The target is an LpdD-like chaperone-like domain-containing protein from Propionispora.

Target sequence: MKTIELTKGSGRTKVTLICDRMGTGLVVRIFNEAEHIGAVAVGEYDHAHERASCSLINRLGHKDDVIALPVAHRIARKTKNPVCVIAGVHLDNITPSEISVLTYGYEKLVDEMLGMLEAGVI

Starting binder sequence: GEEELAEDIMEVLEELAEETDDEEVRQILLFMYFGVEQEYNMAKEDGDDKEEFFGIVKYFFGYYEDFLGYHLRNFPRELREEFERLLEELRRQ

Predicted starting complex, target first:
């Protein structure tokens, strides 16, 4: 089973994405150096109604890691297949600027991953 | 329309984040801001499906219902009341 591994940024805002196939679907992990299981989101696509939908499980006390939902939503909508996104990102005393950079970072990693999937890399 | 509500929610979330000295509260409000922004941009880029967009945003905010109920008490009344009005409008979507 092939794996996509991508990294963006440096220092405090460095973020990594790892994507694996699971049948027709995907398992995607997004994390920084403080990697952990903070939130899990499952996205799916209803082909009959042409809509994506998502469910989120957020671990008690892990509020900084709620990035999984929009990522799962986007991947399910773009691929029209199920995805499980596991997010584990933590930064002490993160600033608004750092959150913006981090968000841009993992959004770009998802874009790159989607492009690689379209190209048949995995 | 739907775009105005999303933009108003983001604006109030940013104002709430600026008002608080509580780092945990600020981080959650900012992540909520960027969560809504990501959904808003996706809806604009992929075509507007109002039920999908508001369904996801309402579900997202449901996770923070108790957090918001507890911490909004600590904000200026006008800002709290404006955010509460926007949340009620969101529920009606």
């Amino acid at each position: 089973m092939k794996t996509i591994e991508l990294t963006k940024g440096s220092g405090r805002t460095k973020v990594t994405l790892i994507c694996d196939r699971m049948g027709t679907g995907l398992v995607v992990r997004i994390f920084n150096e403080a990697e952990h299981i903070g939130a899990v989101a499952v996205g799916e696509y209803d082909h009959a109604h042409e809509r994506a939908s998502c469910s989120l499980i957020n671990r008690l006390g892990h509020k900084d890691d709620v990035i999984a939902l929009p990522v799962a939503h986007r991947i399910a909508r773009k691929t029209k297949n199920p995805v499980c996104v596991i997010a584990g990102v933590h930064l002490d005393n993160i600033t608004p600027s750092e959150i913006s950079v981090l968000t841009y970072g993992y959004e770009k990693l998802v874009d790159e991953m989607l492009g690689m999937l379209e190209a048949g890399v995995i | 329309g739907e775009e105005e509500l999303a933009e108003d929610i983001m604006e109030v979330l940013e104002e709430l984040a600026e008002e608080t000295d509580d780092e945990e509260v600020r981080q959650i409000l900012l992540f909520m801001y960027f969560g809504v922004e990501q959904e808003y941009n996706m809806a604009k880029e992929d075509g507007d499906d109002k039920e999908e967009f508001f369904g996801i945003v309402k579900y997202f905010f449901g996770y923070y219902e108790d957090f918001l109920g507890y911490h909004l008490r600590n904000f200026p009344r006008e800002l709290r009341e404006e955010f509460e009005r926007l949340l009620e409008e969101l529920r009606r979507q």

All structures and outcomes here are computed predictions, and none has been tested in the laboratory.

What happens with E23K/E39A, both in the binder's second helix? Glu23 only grazes the target's Asn93 and Ile94, while Glu39 rests against its Pro70 and hydrogen-bonds to its His73.

Result: Predicted affinity is much lower, and the mutant has no reliable placement on the target. Alanine cannot make the hydrogen bond, but the charge reversal at position 23 may matter too.

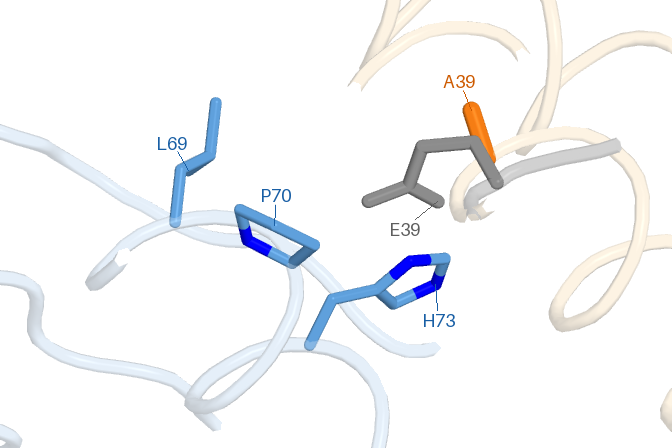
E39A overlaid on the earlier pose near Leu69, Pro70 and His73, with the old side chain gray, the new one orange and target residues blue. Dashes in these pictures mark polar contacts in a single prediction; the description keeps to bonds found in a majority of the models.

How does E45K fare? The binder's Glu45, late in the second helix, has no lasting contact with the target.

Result: Predicted binding is sharply reduced, with no dependable bound structure. Direct contacts do not explain this, though the target's nearby Arg74 and Lys78 may repel an added positive charge.

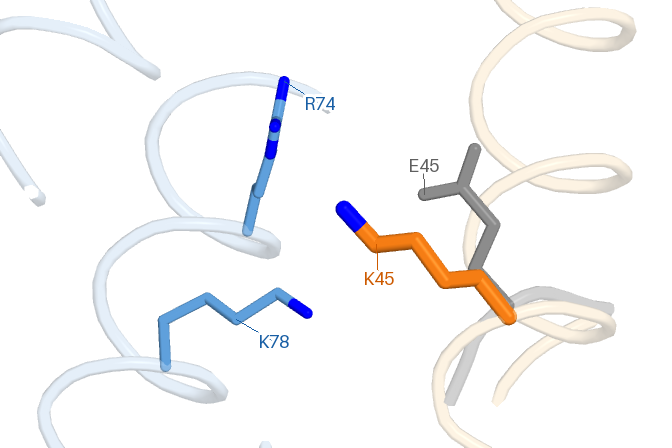
E45K overlaid on the earlier pose near the target's Arg74 and Lys78.

What about E23S/F34Y? Alongside the peripheral Glu23, this changes the binder's Phe34, which lies against Ile99, Ser100 and Thr103 on a target helix.

Result: The pair is predicted to destabilize the complex severely, leaving its arrangement uncertain. Tyrosine's hydroxyl may be hard to accommodate here, but the swaps cannot be judged separately.

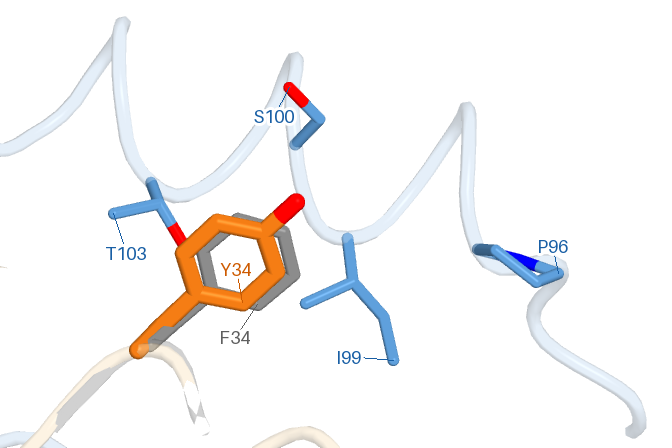
F34Y overlaid on the earlier pose beside the target's Ile99, Ser100 and Thr103.

What does Q38D do? In the second helix, the binder's Gln38 touches the target's Pro70, Thr103, Tyr106 and Glu107, and hydrogen-bonds to Tyr106.

Result: Predicted affinity decreases. Asp38 reaches only Pro70 and Glu107. The shorter side chain loses the hydrogen bond and puts one negative charge beside another, both probably costly.

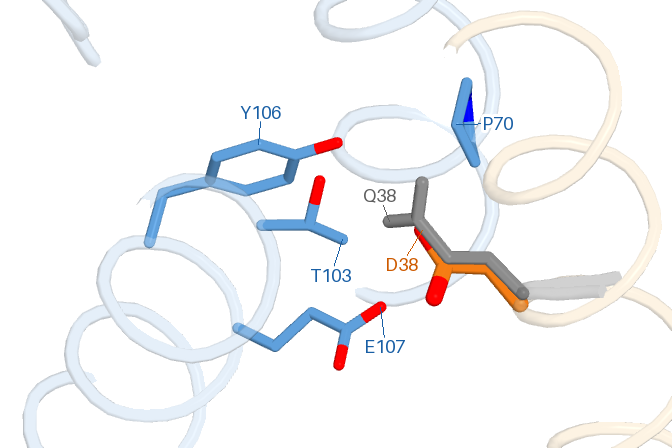
Q38D with the target's Pro70, Thr103, Tyr106 and Glu107.

And E23S/F31H? The binder's Glu23 again becomes serine, while its Phe31, which contacts the target's Asp64 and Ile99, becomes histidine.

Result: Predicted affinity falls steeply, and no convincing complex emerges. A smaller, polar ring may cover Ile99 poorly, although the serine could share the blame.

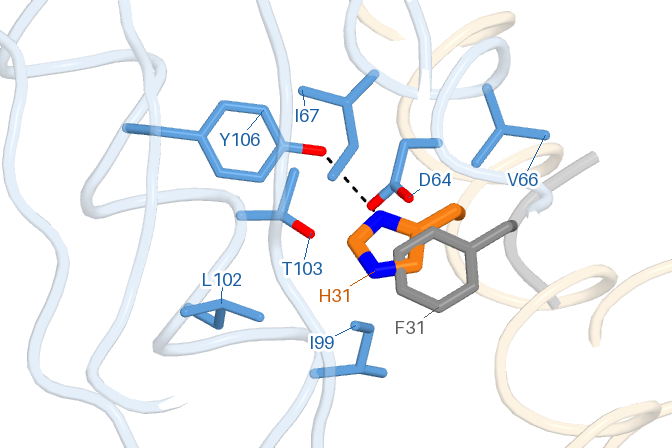
F31H among the target's Asp64, Val66, Ile99 and Leu102.

What follows from E24Q/Y63F? The binder's Glu24 brushes the target's Lys63. Its Tyr63, in the third helix, sits against the target's Leu56 and Asn58 and hydrogen-bonds to the Leu56 backbone.

Result: Predicted binding is greatly reduced, and the binder's position is unresolved. These modest swaps remove a charge near Lys63 and a hydrogen-bonding hydroxyl, and either loss could matter.

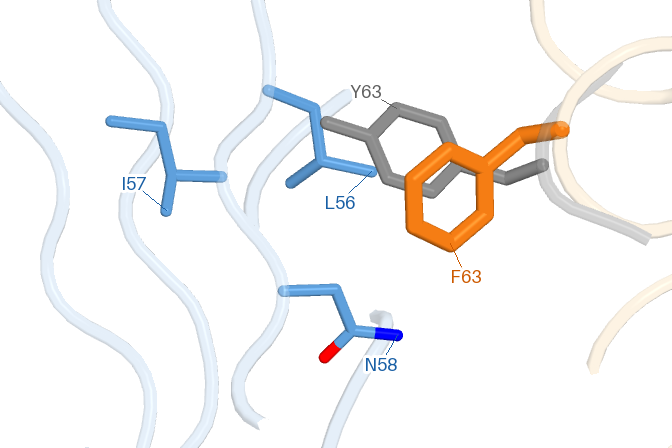
Y63F overlaid on the earlier pose beside the target's Leu56 and Asn58.

How does M42G/D46S compare? The binder's Met42 lies on the target's His73 and Arg74, and its Asp46 touches Arg77 and forms a salt bridge with Lys78.

Result: Predicted affinity is far lower, with no trustworthy pose. Nonpolar packing and a charge pair are removed together, and glycine may also loosen the second helix.

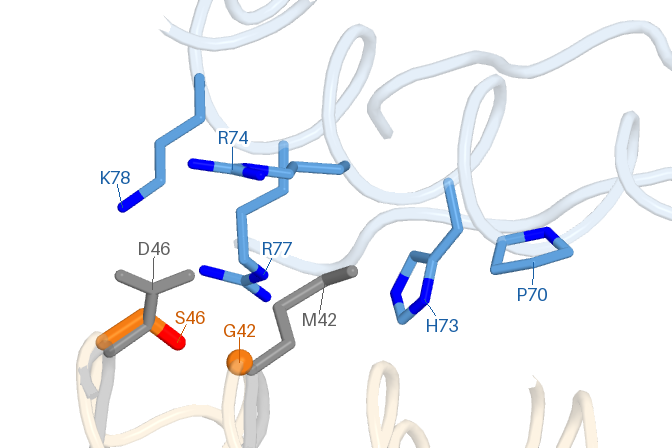
M42G/D46S overlaid on the earlier pose near the target's His73, Arg74, Arg77 and Lys78.

What if two binder side chains are shortened, as in Q27N/E39D? Gln27 contacts Ile94 in a target loop, and Glu39 meets the target's Pro70 and His73.

Result: Predicted affinity drops heavily, and the mutant cannot be placed with confidence. Each swap keeps its functional group but loses a carbon, so reach may be the problem at either site.

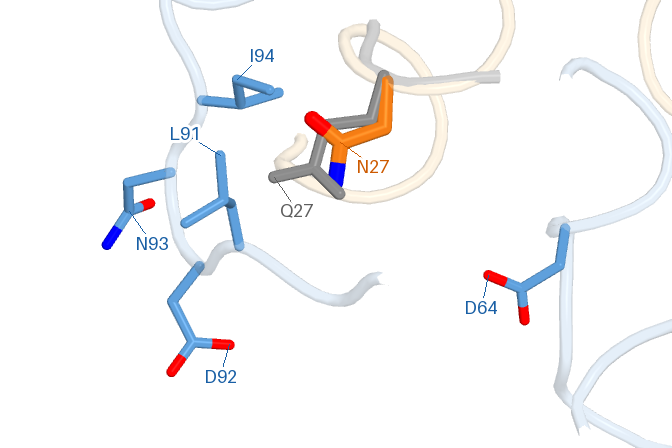
Q27N near the target's Asp64, Asn93 and Ile94.

What does the larger ring of Y64W bring? The binder's Tyr64, in the third helix, only skims the target's Lys63 and Val66.

Result: Predicted binding is reduced. Trp64 contacts the target's Asp65 and Val66 and hydrogen-bonds to Asp65, but the binder's Gln38 loses Thr103 and Tyr106. The bulk may shift the binder, so that a local gain costs contacts elsewhere.

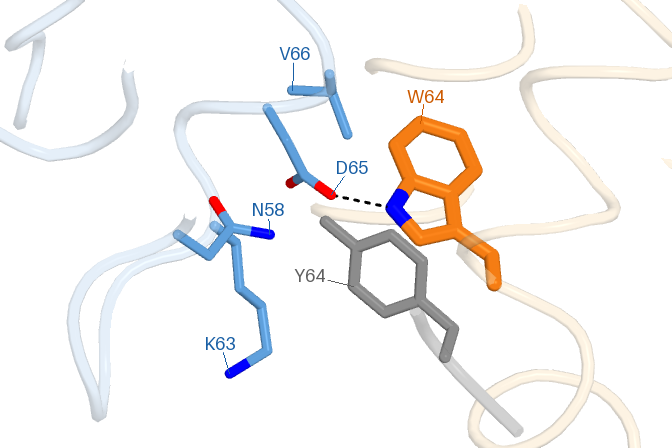
Y64W with the target's Lys63, Asp65 and Val66.

What comes of F34M/E52D? The binder's Phe34 covers the target's Ile99, Ser100 and Thr103. Its Glu52, in the third helix, touches the target's Arg51, hydrogen-bonds to His73 and the Ala52 backbone, and forms a salt bridge with Arg77.

Result: This mutant is predicted to destabilize the complex strongly, and its binding mode is unclear. Losing a flat ring or shortening a well-connected acid could each be responsible.

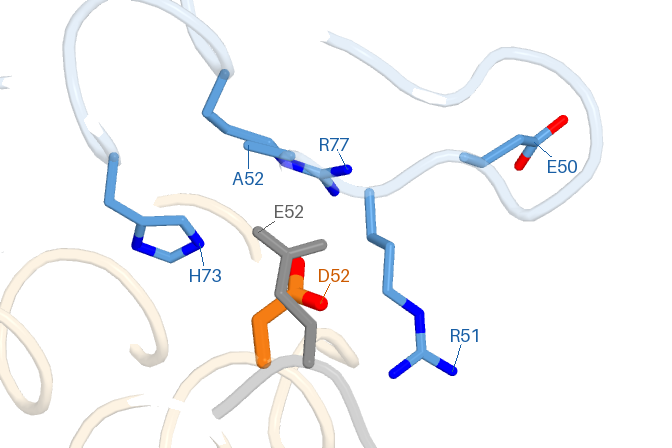
E52D among the target's Arg51, Ala52, His73 and Arg77.

How about E23A/F34Q? This trims the binder's Glu23, at the rim, and puts an amide where its Phe34 meets the target's Ile99.

Result: Predicted affinity is again much lower, without a credible pose. All three replacements of Phe34 fare badly, suggesting that its nonpolar ring matters, though each comes with a second swap.

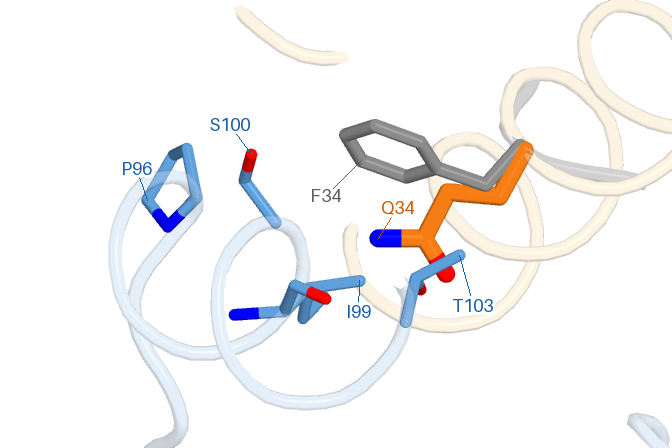
F34Q overlaid on the earlier pose beside the target's Ile99, Ser100 and Thr103.

What is the effect of Q27E/D48L? The binder's Gln27 touches the target's Ile94, while Asp48, in the loop between the second and third helices, has no steady partner.

Result: Predicted affinity increases, and this mutant replaces the start as the best design so far. Glu27 keeps Ile94 and adds a salt bridge to the target's Lys63, while Leu48 settles against its Arg77, presumably along the nonpolar stem. Either could supply the gain, and both swaps are carried forward.

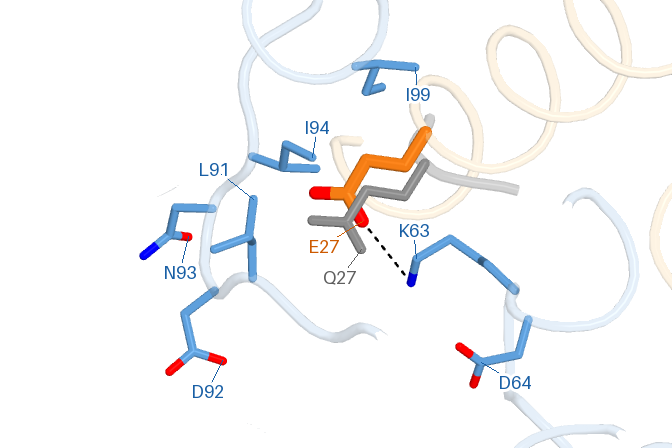
Q27E with the target's Lys63, Asp64, Ile94 and Ile99.

What does E52D do alone on this background? The binder's Glu52 links the target's Arg51, Ala52, His73 and Arg77.

Result: Predicted binding is greatly reduced. Asp52 keeps the His73 hydrogen bond and the Arg77 salt bridge but loses Ala52, and the binder's Asp49 loses its salt bridge to Arg51. Charge alone seems insufficient: glutamate's length probably lets it reach all its partners at once.

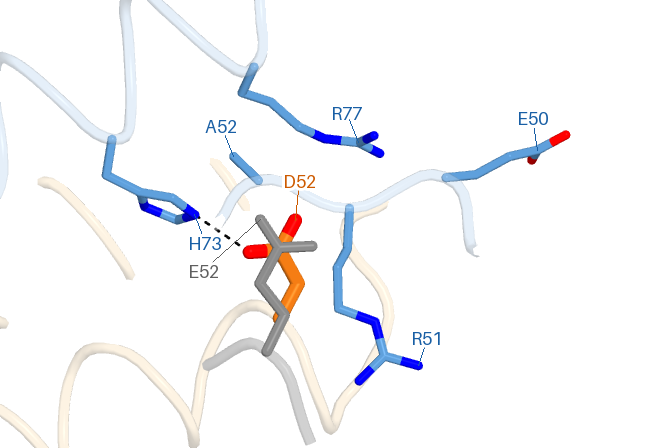
E52D beside the target's Arg51, Ala52, His73 and Arg77.

Where does I28M/L30N lead? In the second helix, the binder's Ile28 contacts the target's Lys63, and its Leu30 contacts Pro96 and Ile99.

Result: Predicted affinity is far lower than for the best design so far. Both new residues keep the same partners, so the contacts offer no explanation. Polar asparagine may suit that greasy patch poorly, but its effect is not isolated.

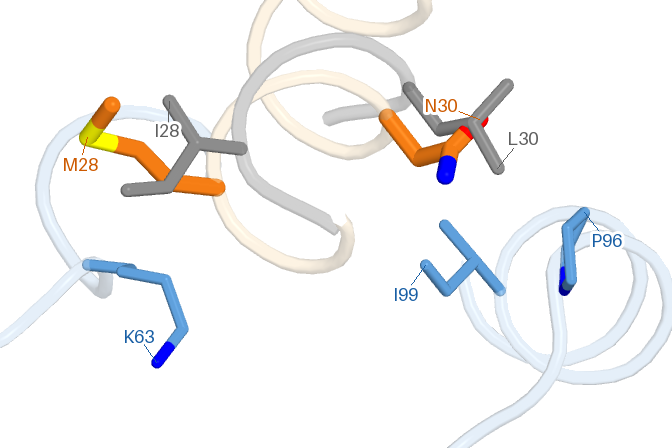
I28M/L30N with the target's Lys63, Pro96 and Ile99.

What happens when M42F introduces a ring? The binder's Met42 rests on the target's His73 and Arg74.

Result: The swap is predicted to destabilize the complex. Phe42 additionally reaches the target's Arg77 and Lys78, yet the binder's Asp49 loses its salt bridge to Arg51, and Phe31 loses Leu102. A rigid ring may fit less comfortably than flexible methionine, despite touching more.

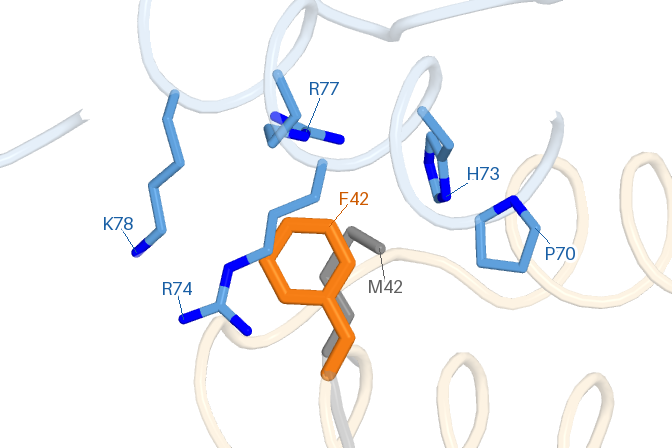
M42F against the target's His73, Arg74, Arg77 and Lys78.

How does E52V fare? It puts a short, nonpolar branch where the binder's Glu52 bonds to the target's Ala52, His73 and Arg77.

Result: Predicted affinity decreases sharply, and no well-defined complex is found. Valine offers neither charge nor reach, supporting the inference that this site needs both.

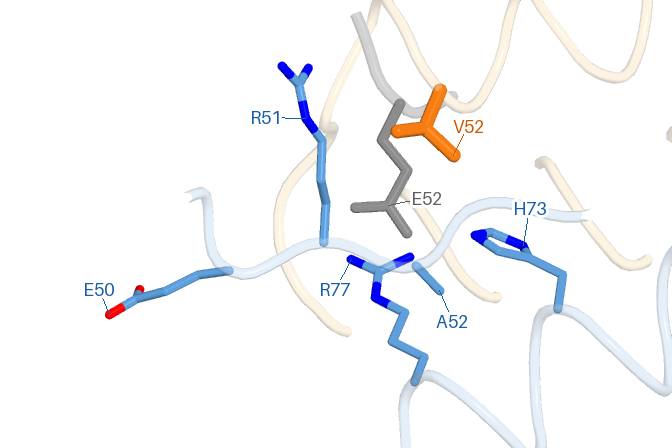
E52V near the target's Arg51, Ala52, His73 and Arg77.

What does Y59L change? The binder's Tyr59, in the third helix, touches the target's Ser55, Leu56 and Leu69 and hydrogen-bonds to the Leu56 backbone.

Result: Predicted binding is improved, so Y59L joins the best design so far. Leu59 contacts only Leu69, and the binder's Glu27 loses its salt bridge. However, the binder's Phe60 gains the target's Pro70, and its Tyr63 gains a backbone hydrogen bond with the target's Lys63. The smaller side chain may let the helix seat better.

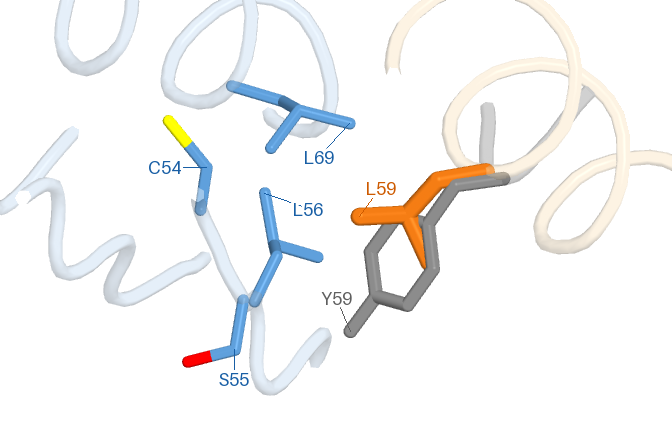
Y59L with the target's Ser55, Leu56 and Leu69.

What about Q38L? In the best design so far, the binder's Gln38 touches the target's Pro70 and Glu107, and its hydrogen bond now goes to Glu107.

Result: Predicted affinity is much lower. Leu38 keeps both neighbors but cannot make the hydrogen bond. Like aspartate, it has no side-chain donor to offer Glu107, which may explain why both do worse than glutamine.

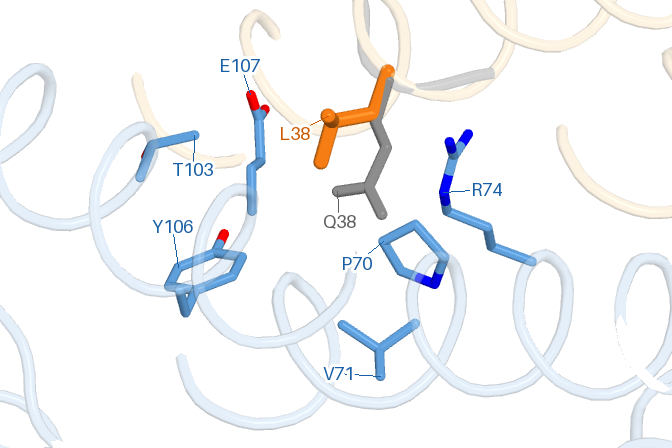
Q38L among the target's Pro70, Thr103, Tyr106 and Glu107.

The best design overall carries Q27E/D48L/Y59L. Its predicted affinity is much higher than at the start, and its interface is modelled with confidence.

Final binder sequence: GEEELAEDIMEVLEELAEETDDEEVREILLFMYFGVEQEYNMAKEDGLDKEEFFGIVKLFFGYYEDFLGYHLRNFPRELREEFERLLEELRRQ

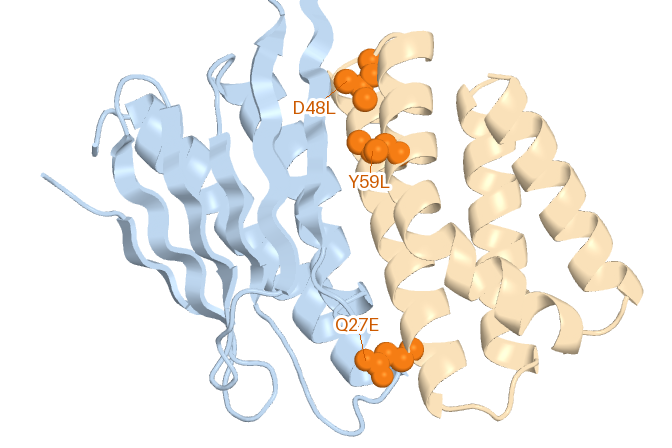
The final complex, with the target pale blue, the binder pale orange and side chains that differ from the start as orange spheres.

What does this target want from a binder? The predictions favor two helices with nonpolar side chains bordered by well-placed polar ones. The binder's Leu30, Phe31 and Phe34 cover the target's Ile99, although none was swapped alone. The binder's Leu59 and Phe60 meet the target's Leu69, with leucine preferred to tyrosine at 59, and its Tyr63 hydrogen-bonds to the target's Leu56 backbone.

The clearest preferences are for long, acidic Glu52 between the target's Ala52, His73 and Arg77, and a neutral hydrogen-bond donor, Gln38, beside its Glu107. The binder's Glu39 bonds to His73, while Asp46, Asp49 and Glu51 complement the target's Lys78 and Arg51. Flexible Met42 suits the same basic region. Glu27 and Leu48 are favored as a pair, though the Glu27 salt bridge does not persist.

The predictions argue against shortening position 52, placing aspartate or leucine at 38, adding positive charge at 45, and using bulkier rings at 42 or 64. Here, a side chain that touches more of the target does not necessarily raise predicted affinity.